Interviewer: The site on this PX domain-containing protein from Heterotrichida mixes oily side chains with acidic and basic ones. How does a small helical binder cover the former while accommodating the latter?

The target sequence is: MELFIPSSQQVREGGKSYYVYKVEVRFAGWKNTLEKRYSEFLELHRVMKLLRRALHSPLPHFPGQHIWKQITGGLSDEDVEERRIELQNYMQALINSECAKNSTYFPEFVNLPENIRELWRTS

The starting minibinder is: MSSRSRFRRILRNAVRRLRRKLRRARRGGPISREELIEIFNDAFEAFRVIKRESKQNEEEEDEFFDALERVFEEELD

Here is the predicted structure of the unmutated complex.
């Protein structure tokens, strides 16, 4: 599986703003493009941490939440770009991990078709 | 029933089911790796059903993961 997070985009909705990250995935001739928020990656990471406890298998570094910056004025463009790179590095390492390959949550996260899931798990 | 009340009921039932499965699996000795994977995946399948049936709320998602983490800490420690 190949995964890239080539860009981020600010979304404004109902007076709120947040960033979405474009995720591009390719595997076994299939490809997909998704949009994910930081909180959705954090959710994935929480699932992976629980599996880490069960499997005693390592996880890649997950980028921090920047709680202080979010409270005091939001992330700068530089913060968002740094997070994009870190999320890409995290996801590229995660797709090869034992935790992701034993999870039913991960293939749903990237919308991997059922007919190629076992091929991915054994790759 | 309100979305919040329905969420809390579903969460409570998911927690009870997970705790029961872990306790039952432990009665026969150490839980196998394969059985733990199955139990974890079953817990998150219940969560996916919740997401499909309702609009997601970040607070409810945090509550769900906090509850599951607590069960695993209590039963697997």
């Amino acid at each position: 599986m190949e995964l890239f997070i080539p860009s981020s985009q600010q979304v404004r909705e109902g007076g709120k703003s947040y960033y979405v990250y474009k995720v591009e995935v390719r595997f076994a001739g299939w490809k997909n493009t998704l949009e994910k928020r930081y909180s959705e990656f954090l959710e994935l990471h929480r699932v992976m941490k629980l599996l880490r406890r069960a499997l005693h298998s390592p996880l890649p570094h997950f980028p921090g939440q920047h709680i202080w910056k979010q409270i005091t004025g939001g992330l700068s463009d530089e913060d968002v770009e740094e997070r994009r790179i870190e999320l890409q590095n995290y996801m590229q390492a995660l797709i090869n991990s034992e935790c992701a390959k034993n999870s039913t949550y991960f293939p749903e996260f990237v919308n991997l078709p059922e007919n190629i899931r076992e091929l991915w798990r054994t790759s | 029933m309100s979305s919040r009340s329905r969420f809390r009921r579903i969460l409570r039932n998911a927690v009870r089911r997970l705790r029961r499965k872990l306790r039952r699996a432990r009665r026969g000795g150490p839980i196998s790796r394969e059985e733990l994977i199955e139990i974890f995946n079953d817990a998150f399948e219940a969560f996916r059903v919740i997401k499909r049936e309702s609009k997601q709320n970040e607070e409810e998602e945090d509550e769900f993961f906090d509850a599951l983490e607590r069960v695993f800490e209590e039963e697997l420690d």

Designer: Its second and third helices face the target's hydrophobic V47, L50, L51 and L55 and charged E43, R46 and R53. All structures and outcomes here are model predictions, plausible but unconfirmed by measurement. Each candidate is compared with the parent sequence, the best design so far.

Interviewer: The binder's F40 rests against the target's L50, L51 and A54. Does F40H damage the interface?

Designer: No, it is predicted to benefit binding, and it enters the parent sequence. H40 contacts the target's V47, L50 and L51, although the binder's N41 loses a hydrogen bond to T104. The smaller ring may fit more comfortably.

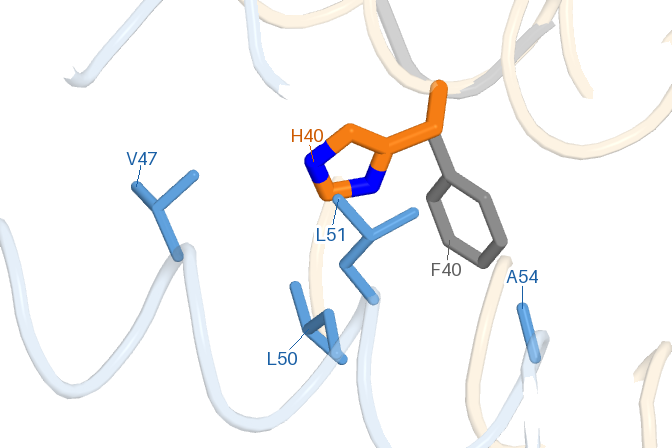
F40H beside the target's V47, L50, L51 and A54, with the old side chain gray, the new one orange and target residues blue. Here and below, any dashes link polar atoms that lie close in one sampled model; the discussion ignores those that don't recur across predictions.

Interviewer: The binder's K51 forms a salt bridge with the target's E43. Rate K51V as positive, negative or null for affinity.

Designer: Strongly negative, in the prediction. Valine makes no lasting contact, and the binder's F47 also leaves E43. Reaching that acid probably takes a long, positive side chain, so K51 stays.

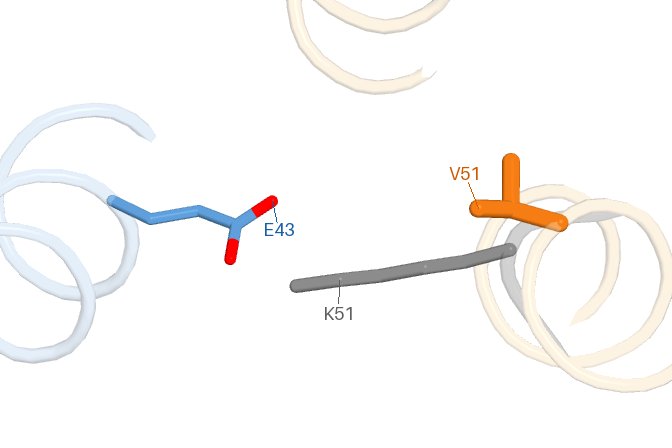
K51V with the target's E43.

Interviewer: Does H40D help or hurt, given that the histidine lies against the target's V47, L50 and L51?

Designer: It hurts predicted binding badly, leaving no reliable placement on the target. This patch accepts either ring, but a carboxylate would probably shed water with nothing to compensate its charge.

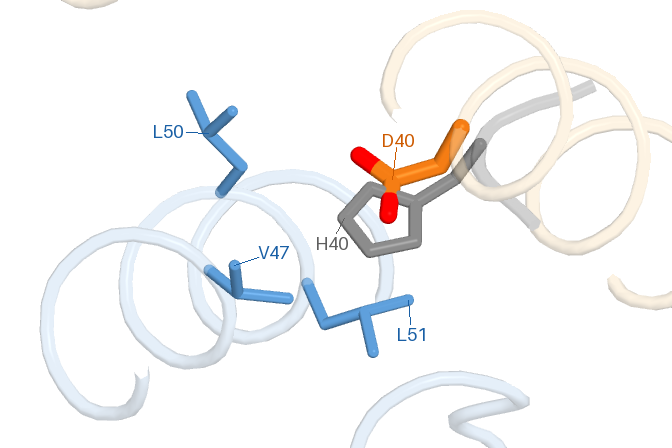
H40D with the target's V47, L50 and L51.

Interviewer: The binder's D66 pairs with the target's R46. What would you expect from D66P?

Designer: Expect weaker binding. Proline only grazes R46, so the salt bridge goes, and it may also distort the third helix. D66 stays.

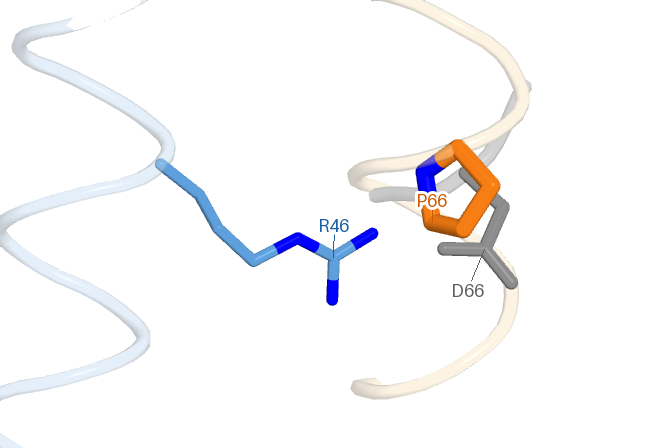
D66P with the target's R46.

Interviewer: The binder's R33 meets the target's L55 and E98, F65 covers E43, R46 and V47, and E69 contacts R46 and L50. Do R33P, F65Y and E69N together damage the interface?

Designer: Yes, predicted binding suffers greatly, and no trustworthy complex emerges. Removing charged partners and putting proline in a helix could both contribute, but the substitutions cannot be separated.

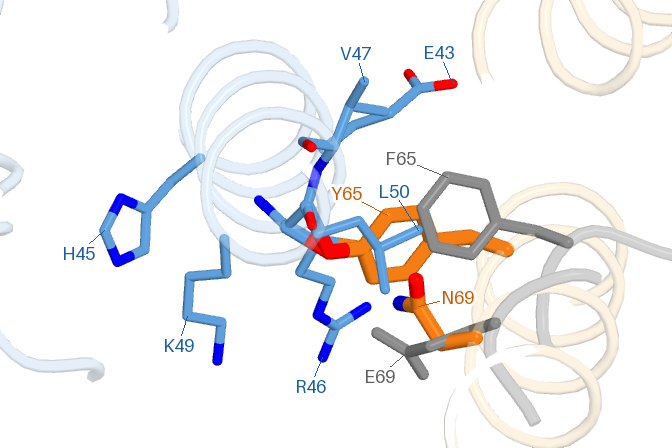
F65Y and E69N with the target's E43, R46, V47 and L50.

Interviewer: How do you rate F65E alone, replacing the ring over the target's E43, R46 and V47?

Designer: Very negative for predicted affinity, with no dependable binding position. Despite the nearby R46, glutamate probably strips away hydrophobic cover while bringing like charge toward E43.

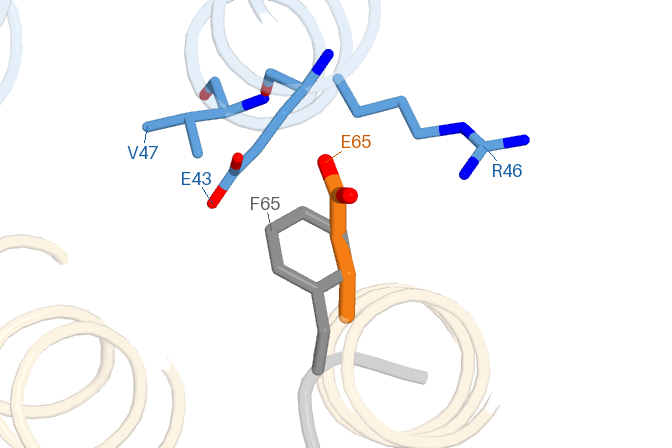
F65E with the target's E43, R46 and V47.

Interviewer: The binder's E61 has no stable target contact in the parent sequence. Does E61I help or hurt?

Designer: It helps, by prediction, and is carried forward. Isoleucine settles against the target's E43. The binder's N41 regains its hydrogen bond to T104, while R48 leaves the target's Y105. The likely benefit is replacing an acid near E43 with a side chain that can touch it without repulsion.

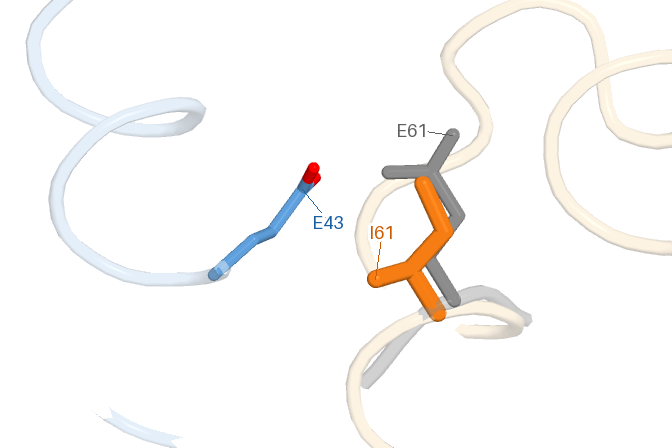
E61I with the target's E43, the old binder overlaid on the new pose.

Interviewer: What would you expect from R33W with F65E? The binder's arginine contacts the target's L55 and E98, and its phenylalanine E43, R46 and V47.

Designer: Expect much weaker binding, with no credible docked arrangement. F65E alone already has that effect on the earlier parent sequence, so this candidate says little about tryptophan.

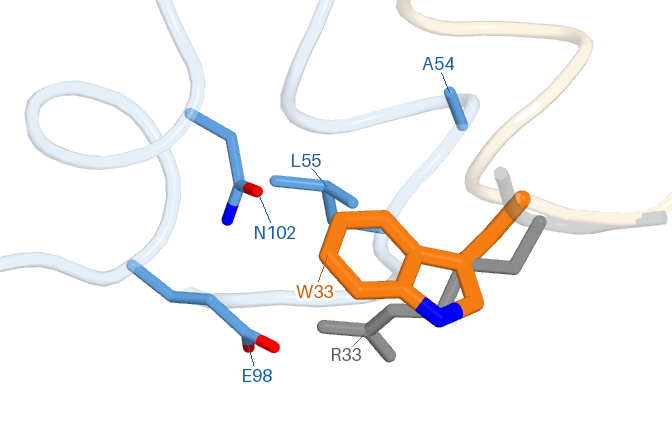
R33W with the target's A54, L55, E98 and N102, the candidate overlaid on the earlier design's pose.

Interviewer: The binder's E58 just brushes the target's S39, and F65 still covers E43, R46 and V47. Do E58D and F65L damage the interface?

Designer: No, they are predicted to benefit binding, and both are kept. D58 forms a salt bridge with the target's R37, though it sits near the like-charged E43. L65 retains contact with E43 and R46. Elsewhere, the binder's D77 pairs with the target's R53, while F47 and K51 stop packing against E43. Position 65 evidently needs no aromatic ring, but neither substitution can claim the gain alone.

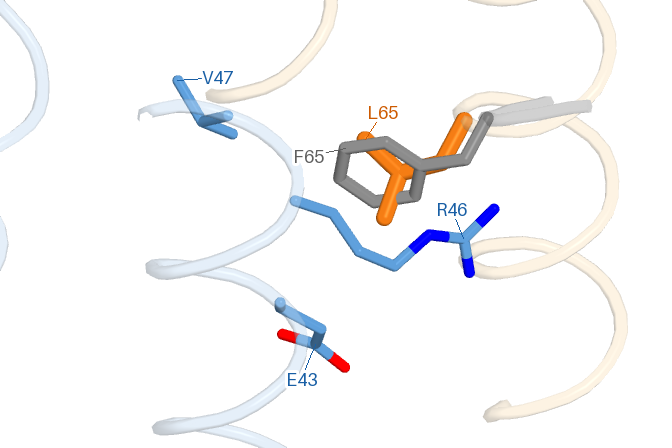
F65L with the target's E43, R46 and V47.

Interviewer: Rate D77N, which changes the binder's terminal acid, now paired with the target's R53.

Designer: Null for predicted affinity, so D77 stays. N77 instead hydrogen-bonds to R53 through its backbone. A salt bridge at a flexible chain end may be worth little.

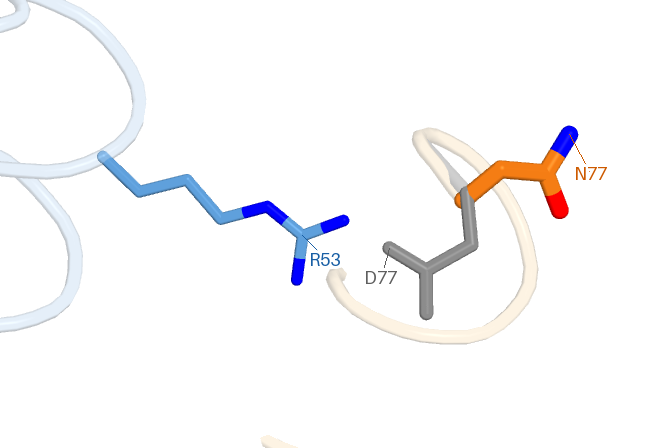
D77N with the target's R53.

Interviewer: Do R33A, N41W and F44L help or hurt? The binder's R33 contacts the target's L55 and E98, N41 hydrogen-bonds to N102 and T104, and F44 lies on V47 and L50.

Designer: Together they hurt predicted binding severely. A33 scarcely reaches L55 and has no bridge to E98. W41 keeps the bond to the N102 backbone but loses those to T104, while L44 contacts the target's V47 and Y105. Lost polar contacts are a plausible cause, though no substitution is isolated.

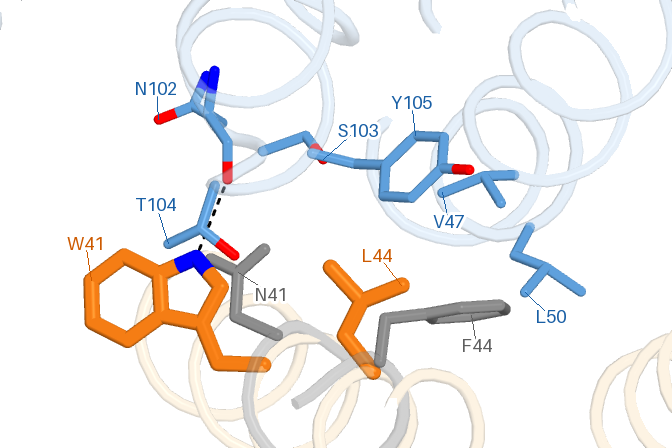
N41W and F44L with the target's V47, L50, N102, T104 and Y105.

Interviewer: What would you expect from F44R alone, at that binder position against the target's V47 and L50?

Designer: Expect far weaker binding. The model finds no convincing way to seat this candidate, probably because it puts a charge against a hydrophobic surface.

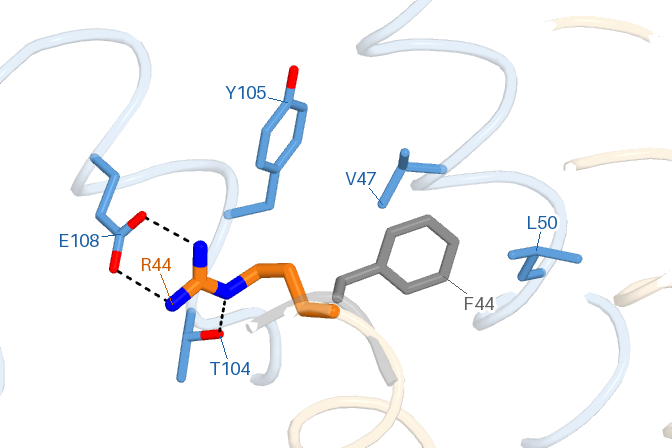
F44R with the target's V47, L50, T104, Y105 and E108.

Interviewer: The binder's R48 touches the target's Y105 and pairs with E108, E69 contacts R46 and L50, and D77 pairs with R53. Do R48Y, E69K and D77S damage the interface?

Designer: Yes, predicted binding suffers. Y48 still touches Y105 and E108 and hydrogen-bonds to the latter's backbone. K69 keeps only L50, S77 disengages, and the binder's F72 leaves L50. The salt bridges lost at these positions may add up, but each share is unknown.

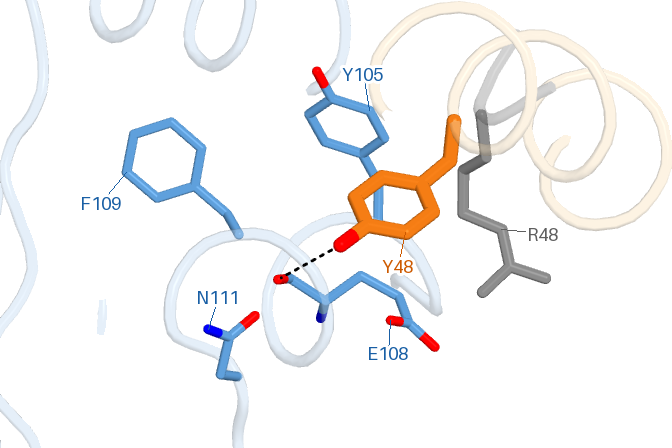
R48Y with the target's Y105, E108, F109 and N111.

Interviewer: Rate R33W with D58E. The binder's R33 engages the target's L55 and E98, while D58 pairs with R37 near E43.

Designer: Negative, in the prediction. E58 keeps the R37 bridge and adds a hydrogen bond to the target's S39. W33 touches L55 but loses the bond to its backbone and the E98 bridge. That suggests arginine is useful, although the return to glutamate could also matter.

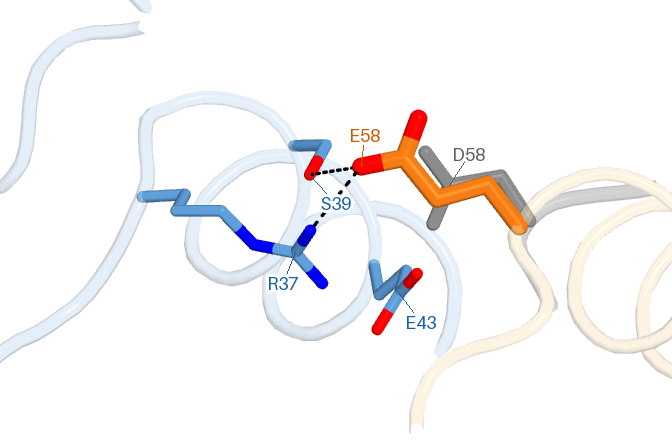
D58E with the target's R37, S39 and E43.

Interviewer: Do L22F, F44M and R48L help or hurt? The binder's L22 makes no regular target contact, F44 lies on the target's V47 and L50, and R48 meets Y105 and E108.

Designer: They help predicted binding, and all join the parent sequence. F22 remains off the interface. M44 contacts V47 and Y105, and L48 lies against Y105 and E108 without a salt bridge. The binder's H40 trades L50 for a hydrogen bond to the target's S103, while the binder's L68 reaches L50. Better hydrophobic cover around Y105 may explain the gain, but the credit cannot be divided.

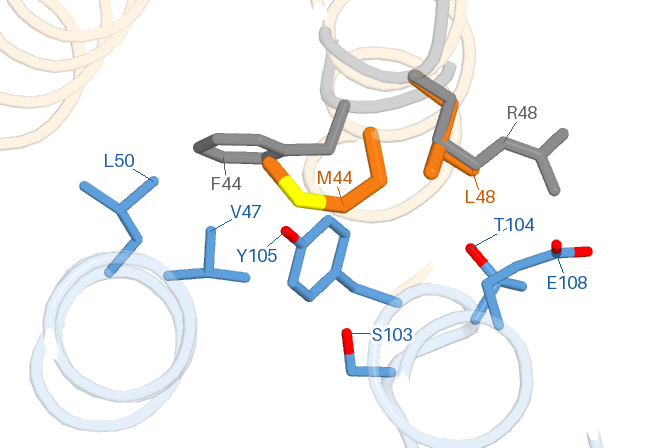
F44M and R48L with the target's V47, L50, Y105 and E108.

Interviewer: What would you expect from E69K alone? The binder's glutamate pairs with the target's R46 and touches L50.

Designer: Expect roughly unchanged binding, so E69 stays. Lysine loses the bridge and only skims L50, while the binder's R33 gains a hydrogen bond to the target's L55 backbone. The binder's D62 and D66 may be enough to satisfy R46.

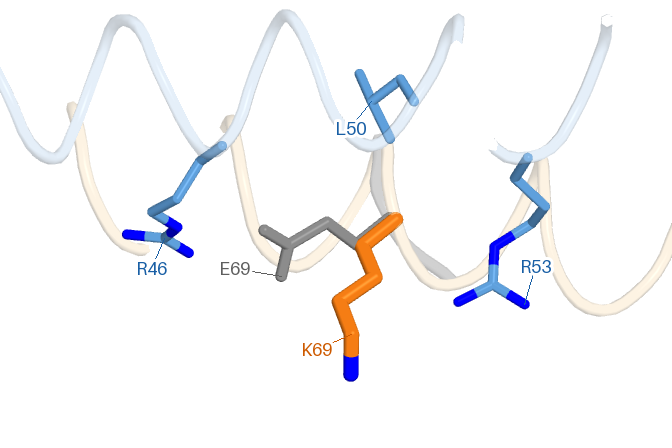
E69K with the target's R46, L50 and R53.

Interviewer: Which design comes out best overall?

Designer: The one carrying L22F, F40H, F44M, R48L, E58D, E61I and F65L. It is predicted to bind far better than the start, with a confidently modelled interface.

Its sequence is: MSSRSRFRRILRNAVRRLRRKFRRARRGGPISREELIEIHNDAMEAFLVIKRESKQNDEEIDEFLDALERVFEEELD

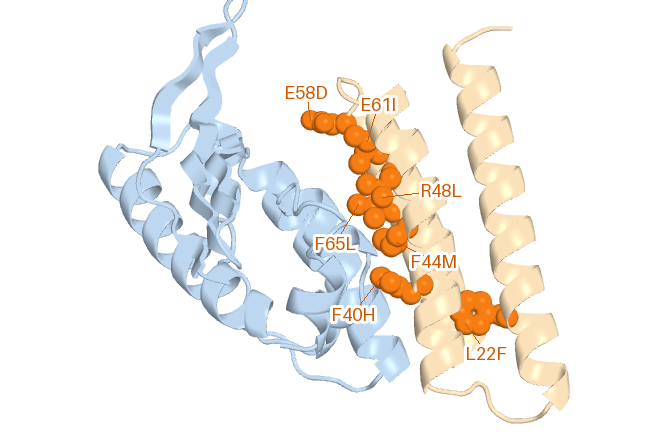
The final complex, with the target pale blue, the binder pale orange and side chains differing from the start as orange spheres.

Interviewer: What does this target want from a binder?

Designer: The predictions favor uncharged side chains in the middle of the interface. That means histidine at binder position 40 against the target's V47 and L51, and hydrophobic residues at 44 by V47, 61 by E43, and 65 by E43 and R46. Leucine at 48 suits the target's Y105, though its evidence comes from a combined change.

Around that center, they favor the binder's K51 opposite the target's E43, and acids such as D66 facing R46. More tentatively, they support the binder's R33 toward E98, N41 toward N102 and T104, and D58 toward R37. The binder's acids at 69 and 77 appear individually dispensable. The changes to avoid are acids at 40 or 65, arginine at 44, valine at 51 and proline at 66.